# Tuning a minibinder against a Bacillus weihaiensis IDEAL domain protein

The target was the IDEAL domain-containing protein from Bacillus weihaiensis.

Target sequence: MHHYFIATESFDHIVDCFCPDSRHEDTLEINEDSLIEVTEDRKFIMDRWYILVVLNTSWQFYMALEDVENYFKEGKMMTSMDLELKLNYVSYKIDEALAKEDEASFIHHSKAQKKLCHLKEKLHVYLDRASENHLM

Starting minibinder: MIEEIIEALKNKNEEDAIEQLIKLYRNGILSISEILYIVEELGGFSEDTIDALIDLFFKRVRQ

Structure prediction before any mutation:
Amino acid sequence: MHHYFIATESFDHIVDCFCPDSRHEDTLEINEDSLIEVTEDRKFIMDRWYILVVLNTSWQFYMALEDVENYFKEGKMMTSMDLELKLNYVSYKIDEALAKEDEASFIHHSKAQKKLCHLKEKLHVYLDRASENHLM
Amino acid sequence: MIEEIIEALKNKNEEDAIEQLIKLYRNGILSISEILYIVEELGGFSEDTIDALIDLFFKRVRQ
Repeated sequence: MHHYFIATESFDHIVDCFCPDSRHEDTLEINEDSLIEVTEDRKFIMDRWYILVVLNTSWQFYMALEDVENYFKEGKMMTSMDLELKLNYVSYKIDEALAKEDEASFIHHSKAQKKLCHLKEKLHVYLDRASENHLM
Repeated sequence: MIEEIIEALKNKNEEDAIEQLIKLYRNGILSISEILYIVEELGGFSEDTIDALIDLFFKRVRQ
């Protein structure tokens, strides 16, 4: 089963080279709203587990499971469910800011809501395409 | 702490070791990456067991 994420901010990922003489590292910029598909292809390489990832439907590379875990825990990438939960929280904070007449909080959370809505919509379109291309 | 866990599980069979590691994961003490490091250091675990451990992370994500 494949797992689908969207990047919530721009960040750099160091792509491991598995070269024997290795100081060969490539830095990959993962931009905000990038689509990240985590596949079932798993490899144990040089004492670490790696998973094949597809970035923006075109670029494929192996990502260390530790990096996948950390990016998710740090909130740098989110699932559709995470985005929905975050939107509910932000909606609550907007209502709270309106009740308290807290302009700074309202502006802050309204900006966050716009960003999260965009991310949710983009990921949802991709999930619909993935579901349509798959018999399930 | 990781080395202490490895030493404690060194003489346990696969089933008992995995049960303990999963408890530590569910209690927030170990990450899946840390569990996989421990499992590889102990050695002798099946590929099906390794896949099941990796899937634990994705089961949480899917929620």

All structures and binding effects described here were computed, and none was measured.

## 1. S31K

S31K left the ranking about level with the starting design. The binder's loop residue Ser31 had only grazed target Glu69 and Lys73, whereas lysine leaned against Glu69 and formed a salt bridge with Glu66. Meanwhile, binder Ser33 lost its hydrogen bond to the Glu66 backbone, which may have offset the gain. The start remained the working design.

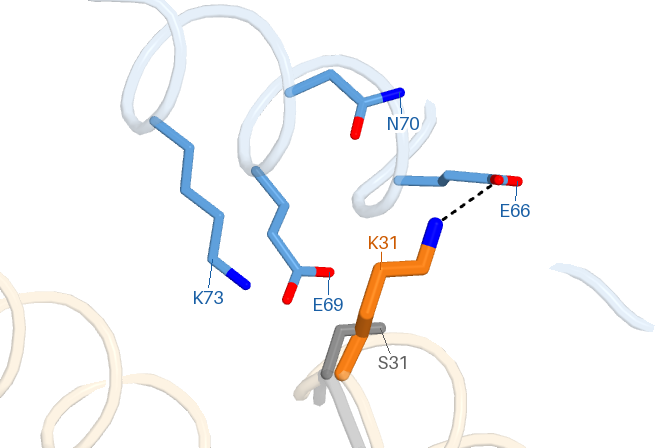
S31K beside target Glu66, Glu69, Asn70 and Lys73, with the old side chain in gray, the new one in orange and target residues in blue. Only one of the repeated predictions is pictured each time, with dashes for its possible hydrogen bonds; a bond that most other predictions lack is treated as absent in the text.

## 2. E40Y

The E40Y mutant ranked far lower and was dropped. Glu40, in the binder's third helix, had rested against target Phe44. Tyrosine might seem a natural partner for that ring, but the mutant could not be placed reliably on the target. One possibility is that the bulky, rigid side chain did not fit.

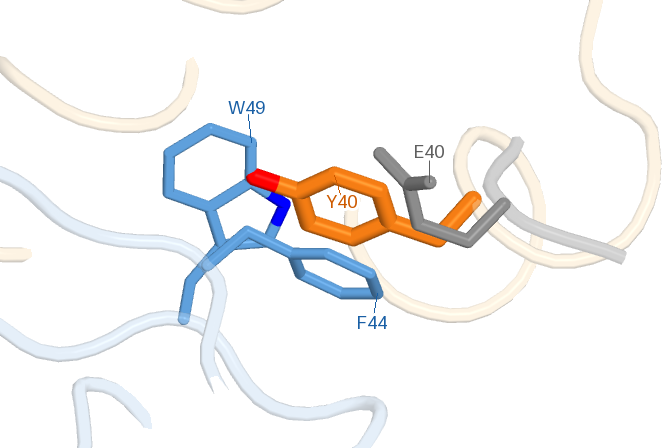
E40Y laid onto the earlier design's pose, with target Phe44 and Trp49.

## 3. I50L

Predicted binding was essentially unchanged by I50L, in the binder's fourth helix. Isoleucine had touched target Trp49, and leucine lay against Arg42 instead. Binder Asp55 and Phe57 picked up target His3 and Lys73 respectively, but Val61 left target Phe72, and Asp51 came near the like-charged target Glu40. These shifts seemingly cancelled, and the substitution was not kept.

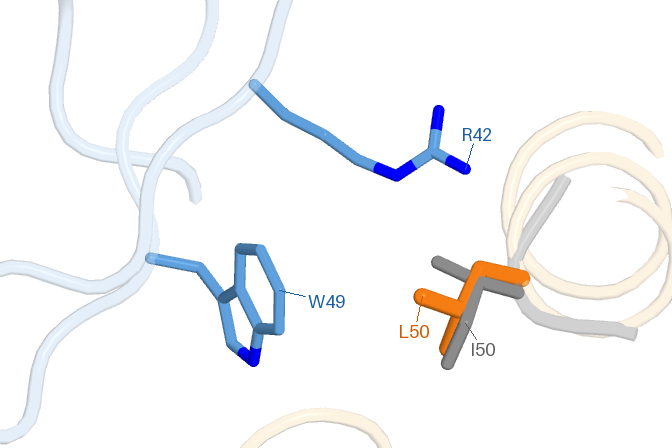
I50L near target Arg42 and Trp49, with the old binder laid onto the new pose.

## 4. L36M

L36M was predicted to strengthen binding, and this mutant became the working design. Leucine in the third helix had nestled against target Trp49 and Leu65. Methionine kept both partners, and its backbone added a hydrogen bond to Trp49. The unbranched, flexible side chain probably suited this hydrophobic patch and let the helix settle into hydrogen-bonding position.

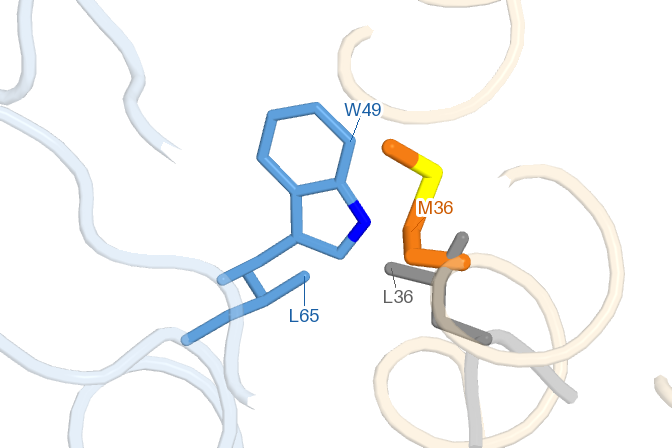
L36M with target Trp49 and Leu65.

## 5. I35L and K59E

Together, I35L and K59E ranked lower than the working design and were discarded. Neither position, one in the third helix and the other in the terminal loop, held a lasting target contact before or after.

Elsewhere, binder Ser33 lost its hydrogen bond to the target's Glu66 backbone, Tyr37 left target Phe44, and Ile50 moved from Arg42 to Trp49. Binder Ile32 and Ile54 gained contacts with target Leu65 and Arg42. The effect was presumably indirect and could not be assigned to either substitution.

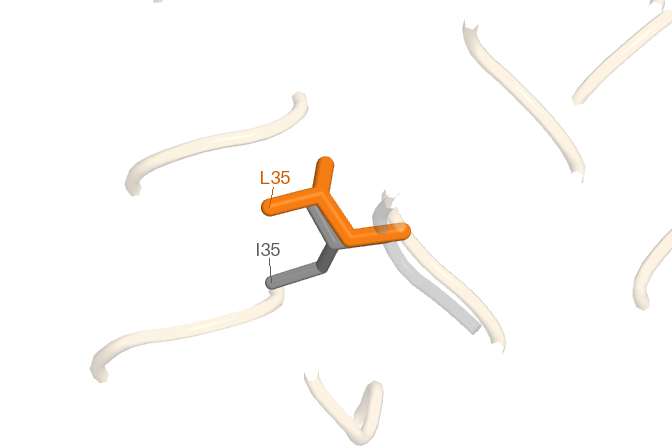
I35L, with no target residue near enough to be drawn.

## 6. F57W

Introducing F57W was predicted to weaken binding, so phenylalanine stayed. In the fourth helix, Phe57 had lain against target Glu69 and Phe72. Tryptophan touched Val68 and Glu69 but not Phe72, and the neighbouring binder residue Phe58 lost Phe72 too. The larger ring may have disturbed how the two residues shared this surface.

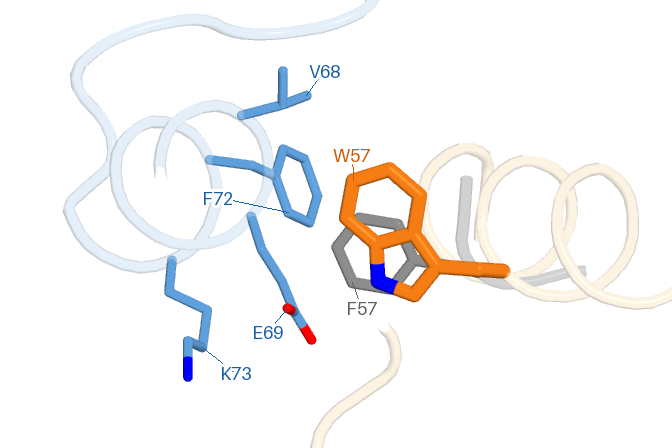
F57W among target Val68, Glu69, Phe72 and Lys73.

## 7. E41K and E47D

The mutant carrying E41K and E47D ranked higher and became the working design. Binder Glu41, in the third helix, had sat near the target's Asp47, and lysine turned that like-charge pairing into a salt bridge. In the fourth helix, the binder's Glu47 had only brushed target Arg42, while the shorter aspartate formed a salt bridge with it. Binder Arg60 also gained contact with target Asp82.

Better charge matching was a plausible explanation, although neither substitution was tested alone.

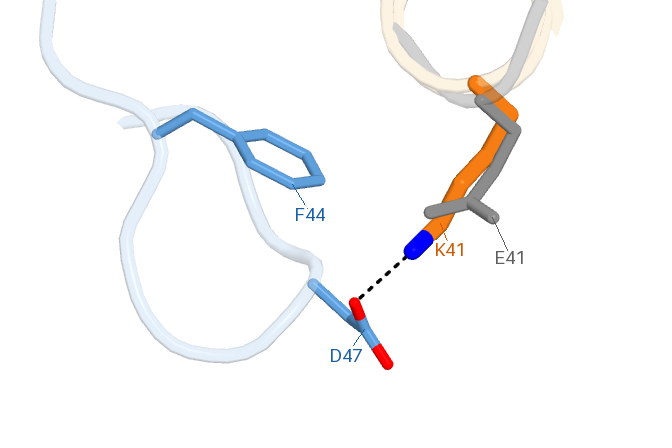
E41K with target Phe44 and Asp47.

## 8. M36Y and F57Q

Combining M36Y with F57Q sent the ranking far lower, and the pair was rejected. Binder Met36 had engaged target Trp49 and Leu65, while Phe57 had covered Glu69, Phe72 and Lys73. No dependable binding arrangement emerged for the mutant. A rigid ring at 36, a polar amide at 57, or both could have spoiled the packing.

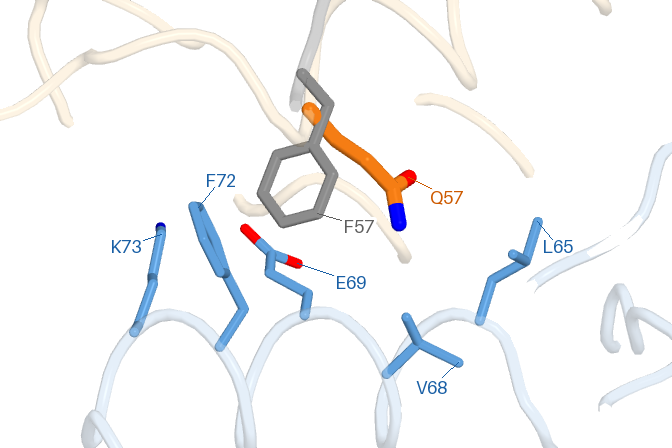
F57Q with target Leu65, Val68, Glu69, Phe72 and Lys73.

## 9. K23R

K23R made no appreciable difference to the ranking and was not carried forward. This position in the binder's second helix had no persistent target contact as either residue, and the substitution preserved its charge. Binder Arg60 lost its salt bridge with target Asp82, while binder Asp51 moved away from the like-charged target Glu40, perhaps an even trade.

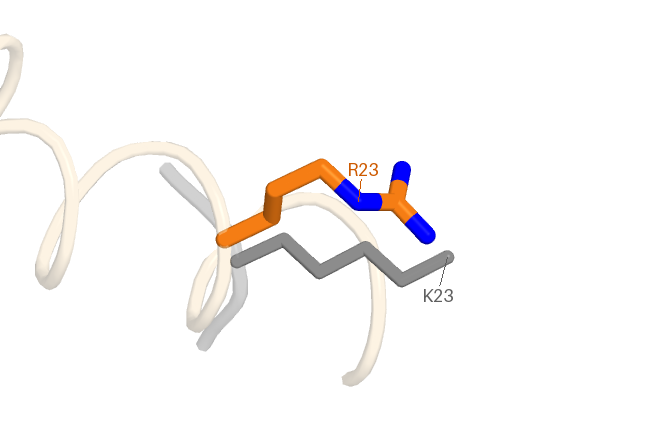
K23R, with no target residue within drawing range.

## 10. I50L

On the working design containing Met36, Lys41 and Asp47, I50L was predicted to strengthen binding and was kept. Here isoleucine had touched only target Arg42, whereas leucine reached both Arg42 and Trp49. Binder Asp47 added a backbone hydrogen bond to Arg42, although Arg60 no longer rested against target Asp82.

The same substitution had been neutral in mutant 3, where it exchanged one partner for another. Its value apparently depended on the surrounding residues.

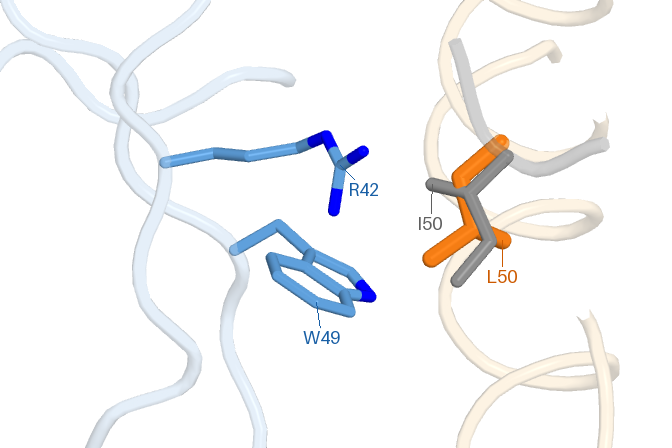
I50L with target Arg42 and Trp49.

## 11. F57W

With Leu50 in place, F57W ranked lower and was set aside. Phenylalanine had contacted target Glu69, Phe72 and Lys73, and tryptophan contacted Val68, Glu69 and Phe72. Although it reached Phe72 this time, binder Phe58 again lost that residue, and binder Asp55 lost target His3. The repeated loss suggested that tryptophan was accommodated at its neighbour's expense.

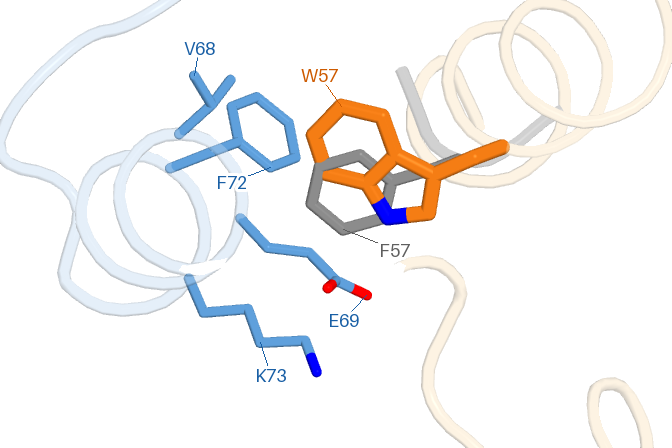
F57W beside target Val68, Glu69, Phe72 and Lys73.

## 12. S31T

The ranking held roughly steady with S31T. Like serine, threonine in this binder loop only skimmed target Glu69 and Lys73, so its extra methyl group seemed to find little to do. The working design kept serine.

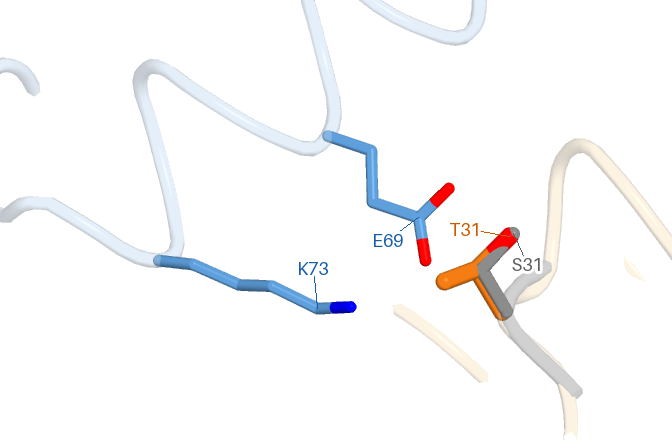
S31T near target Glu69 and Lys73.

## 13. D47E and F57N

D47E with F57N was predicted to weaken binding greatly, and neither was retained. Binder Asp47 had held target Arg42 through a salt bridge and a backbone hydrogen bond, and Phe57 had lain across Glu69, Phe72 and Lys73. The mutant's position on the target was too uncertain to interpret.

Earlier designs had tolerated glutamate at 47, which made the small, polar asparagine the likelier cause, though it was not tested separately.

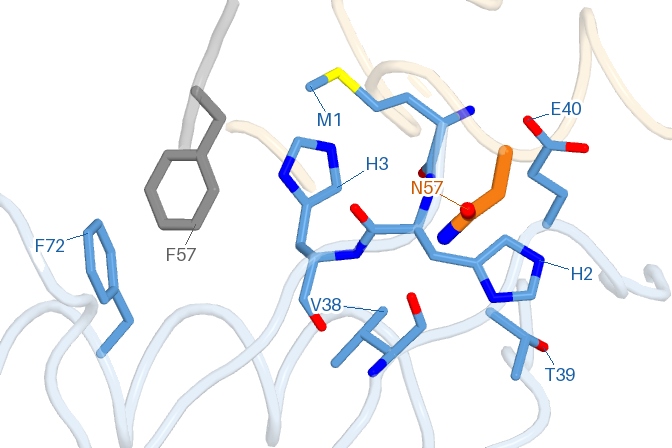
F57N laid onto the earlier design's pose, with target residues including Met1, His3, Val38 and Phe72.

## 14. L50F and F57M

Pairing L50F with F57M ranked higher and gave a new working design. Phenylalanine at 50 kept leucine's partners, target Arg42 and Trp49. Methionine at 57 kept target Glu69, gave up Phe72 and Lys73, and reached Leu65. Binder Arg60 also regained its contact with target Asp82.

A flexible hydrophobic chain may have fitted the target's helix better than a ring, but the gain could only be credited to the pair.

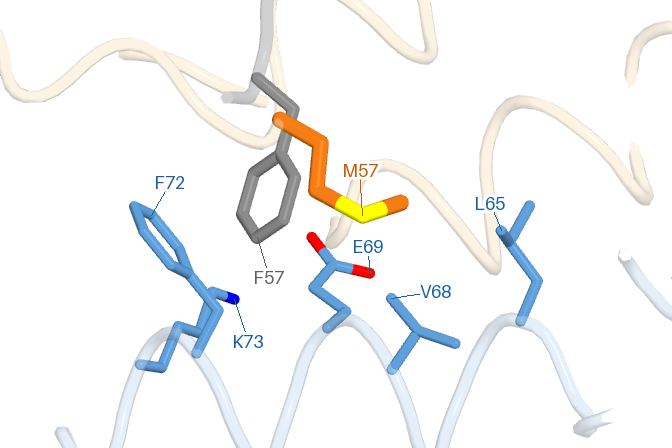
F57M with target Leu65, Val68, Glu69, Phe72 and Lys73.

## 15. F50I and D55G

A lower ranking followed F50I and D55G, both in the fourth helix, so the working design stood. Isoleucine kept target Arg42 but lost Trp49. Binder Asp55 had hydrogen-bonded to target His3, which glycine hardly reached, and binder Arg60 slipped off target Asp82. Glycine also tends to destabilize helices. Any of these effects could have contributed.

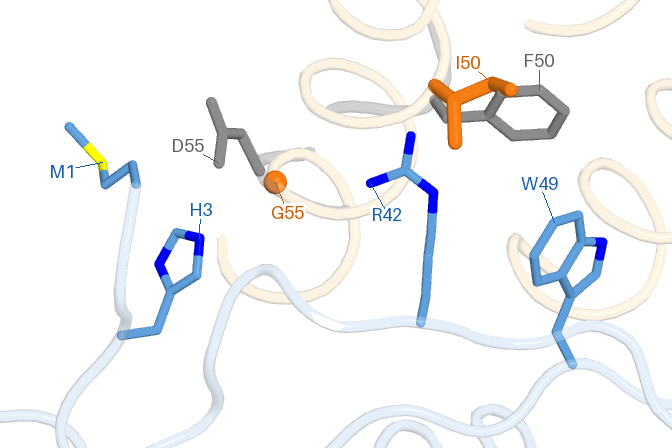
F50I and D55G with target Met1, His3, Arg42 and Trp49.

## 16. M36V and F58Y

The M36V and F58Y mutant ranked far lower and was abandoned. Binder Met36 had engaged target Trp49 and Leu65, and Phe58 had sat among His3, Phe5, Val68 and Phe72.

The mutant was modelled on a different part of the target. Val36 touched Gln113 and Cys117, while Tyr58 met Leu98, Glu103 and Phe106 and hydrogen-bonded to the backbone of Glu101 and Glu103. Valine may have been too short for the original patch, or the tyrosine hydroxyl unwelcome in a largely nonpolar pocket.

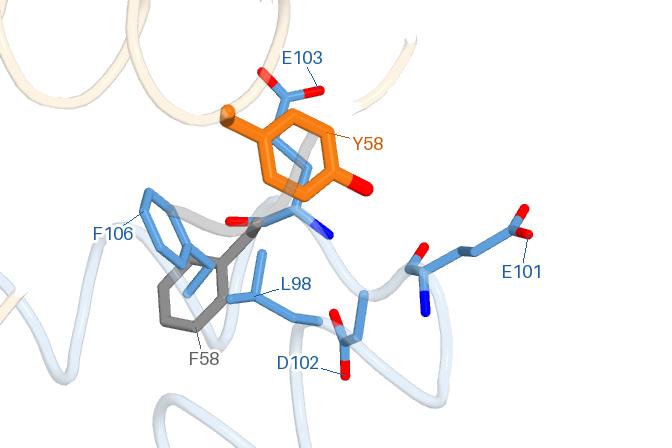
F58Y with target Leu98, Glu101, Asp102, Glu103 and Phe106, with the old binder laid onto the new pose.

## 17. I2K and S33A

Predicted binding hardly moved with I2K and S33A, and they were not adopted. Position 2, in the binder's first helix, had no stable target contact either way. In the third helix, Ser33 had hydrogen-bonded to target Glu69 and to the backbone of Leu65 and Glu66. Alanine lost those side-chain bonds but sat against Leu65 and Glu66 and kept the backbone bond to Glu69. The hydroxyl therefore appeared dispensable, perhaps because snug packing compensated.

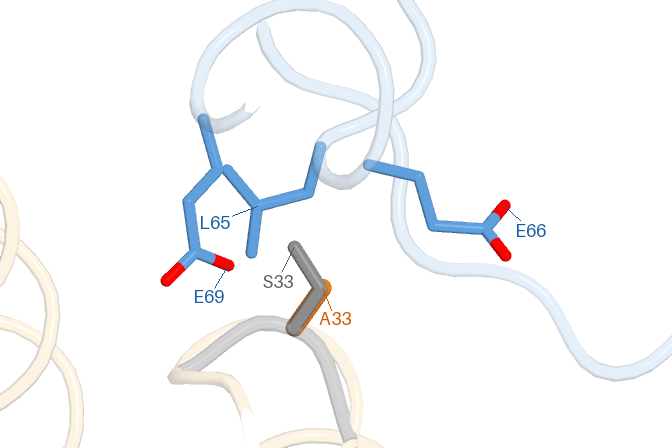
S33A with target Leu65, Glu66 and Glu69.

## 18. F50S

F50S ranked about the same as the working design, which stayed unchanged. Binder Phe50 had lain against target Arg42 and Trp49, while serine only grazed Arg42. Binder Ile54 gained a contact with Arg42 and may have filled in.

The ring thus seemed inessential here. That hinted at a role for Met57 in mutant 14 and Gly55 in mutant 15, without establishing either.

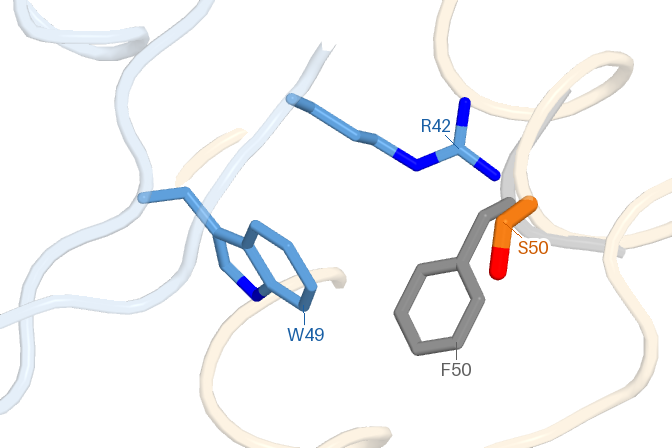
F50S with target Arg42 and Trp49.

## The final design and what the target favored

The best design was mutant 14, which carried L36M, E41K, E47D, I50F and F57M relative to the start. It ranked far higher than the starting design, and its interface was predicted with confidence.

Final sequence: MIEEIIEALKNKNEEDAIEQLIKLYRNGILSISEIMYIVEKLGGFSDDTFDALIDLMFKRVRQ

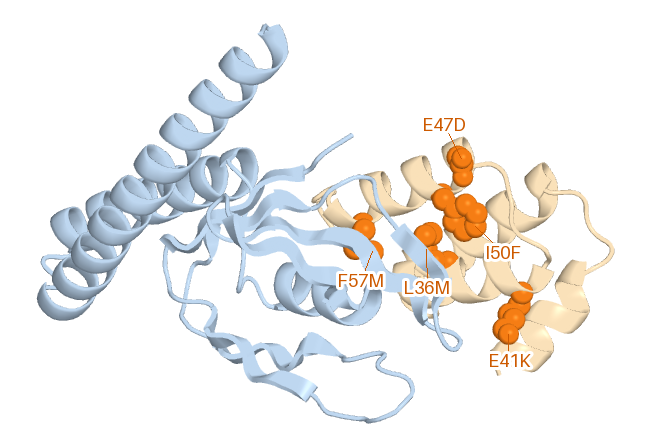
The final complex, with the target in pale blue, the binder in pale orange and side chains that differ from the start as orange spheres.

The predictions favored a hydrophobic centre supplied by the binder's third and fourth helices. Methionine at 36, against target Trp49 and Leu65, had direct support from a single substitution. Position 57 appeared to need a moderately sized nonpolar side chain, with methionine in the best design. Phe58 occupied the pocket formed by target His3, Phe5, Val68 and Phe72.

Around that centre, the favored designs matched the target's charges. Binder Lys41 paired with target Asp47, binder Asp47 and Asp51 with target Arg42, and binder Arg60 with target Asp82. Binder Asp55 hydrogen-bonded to target His3. The backbone at binder positions 32 and 33 held target Glu69, with either serine or alanine tolerated at 33. Binder Tyr37 and Glu40 lay against target Phe44. Position 50 depended on context and ultimately accepted serine about as well as phenylalanine, while the substitutions tried at 23 and 31 mattered little.

The predictions argued most directly against tyrosine at 40 and tryptophan at 57. They also suggested avoiding polar amides at 57, tyrosine or valine at 36, tyrosine at 58 and glycine at 55, although each of those was tested only alongside another substitution.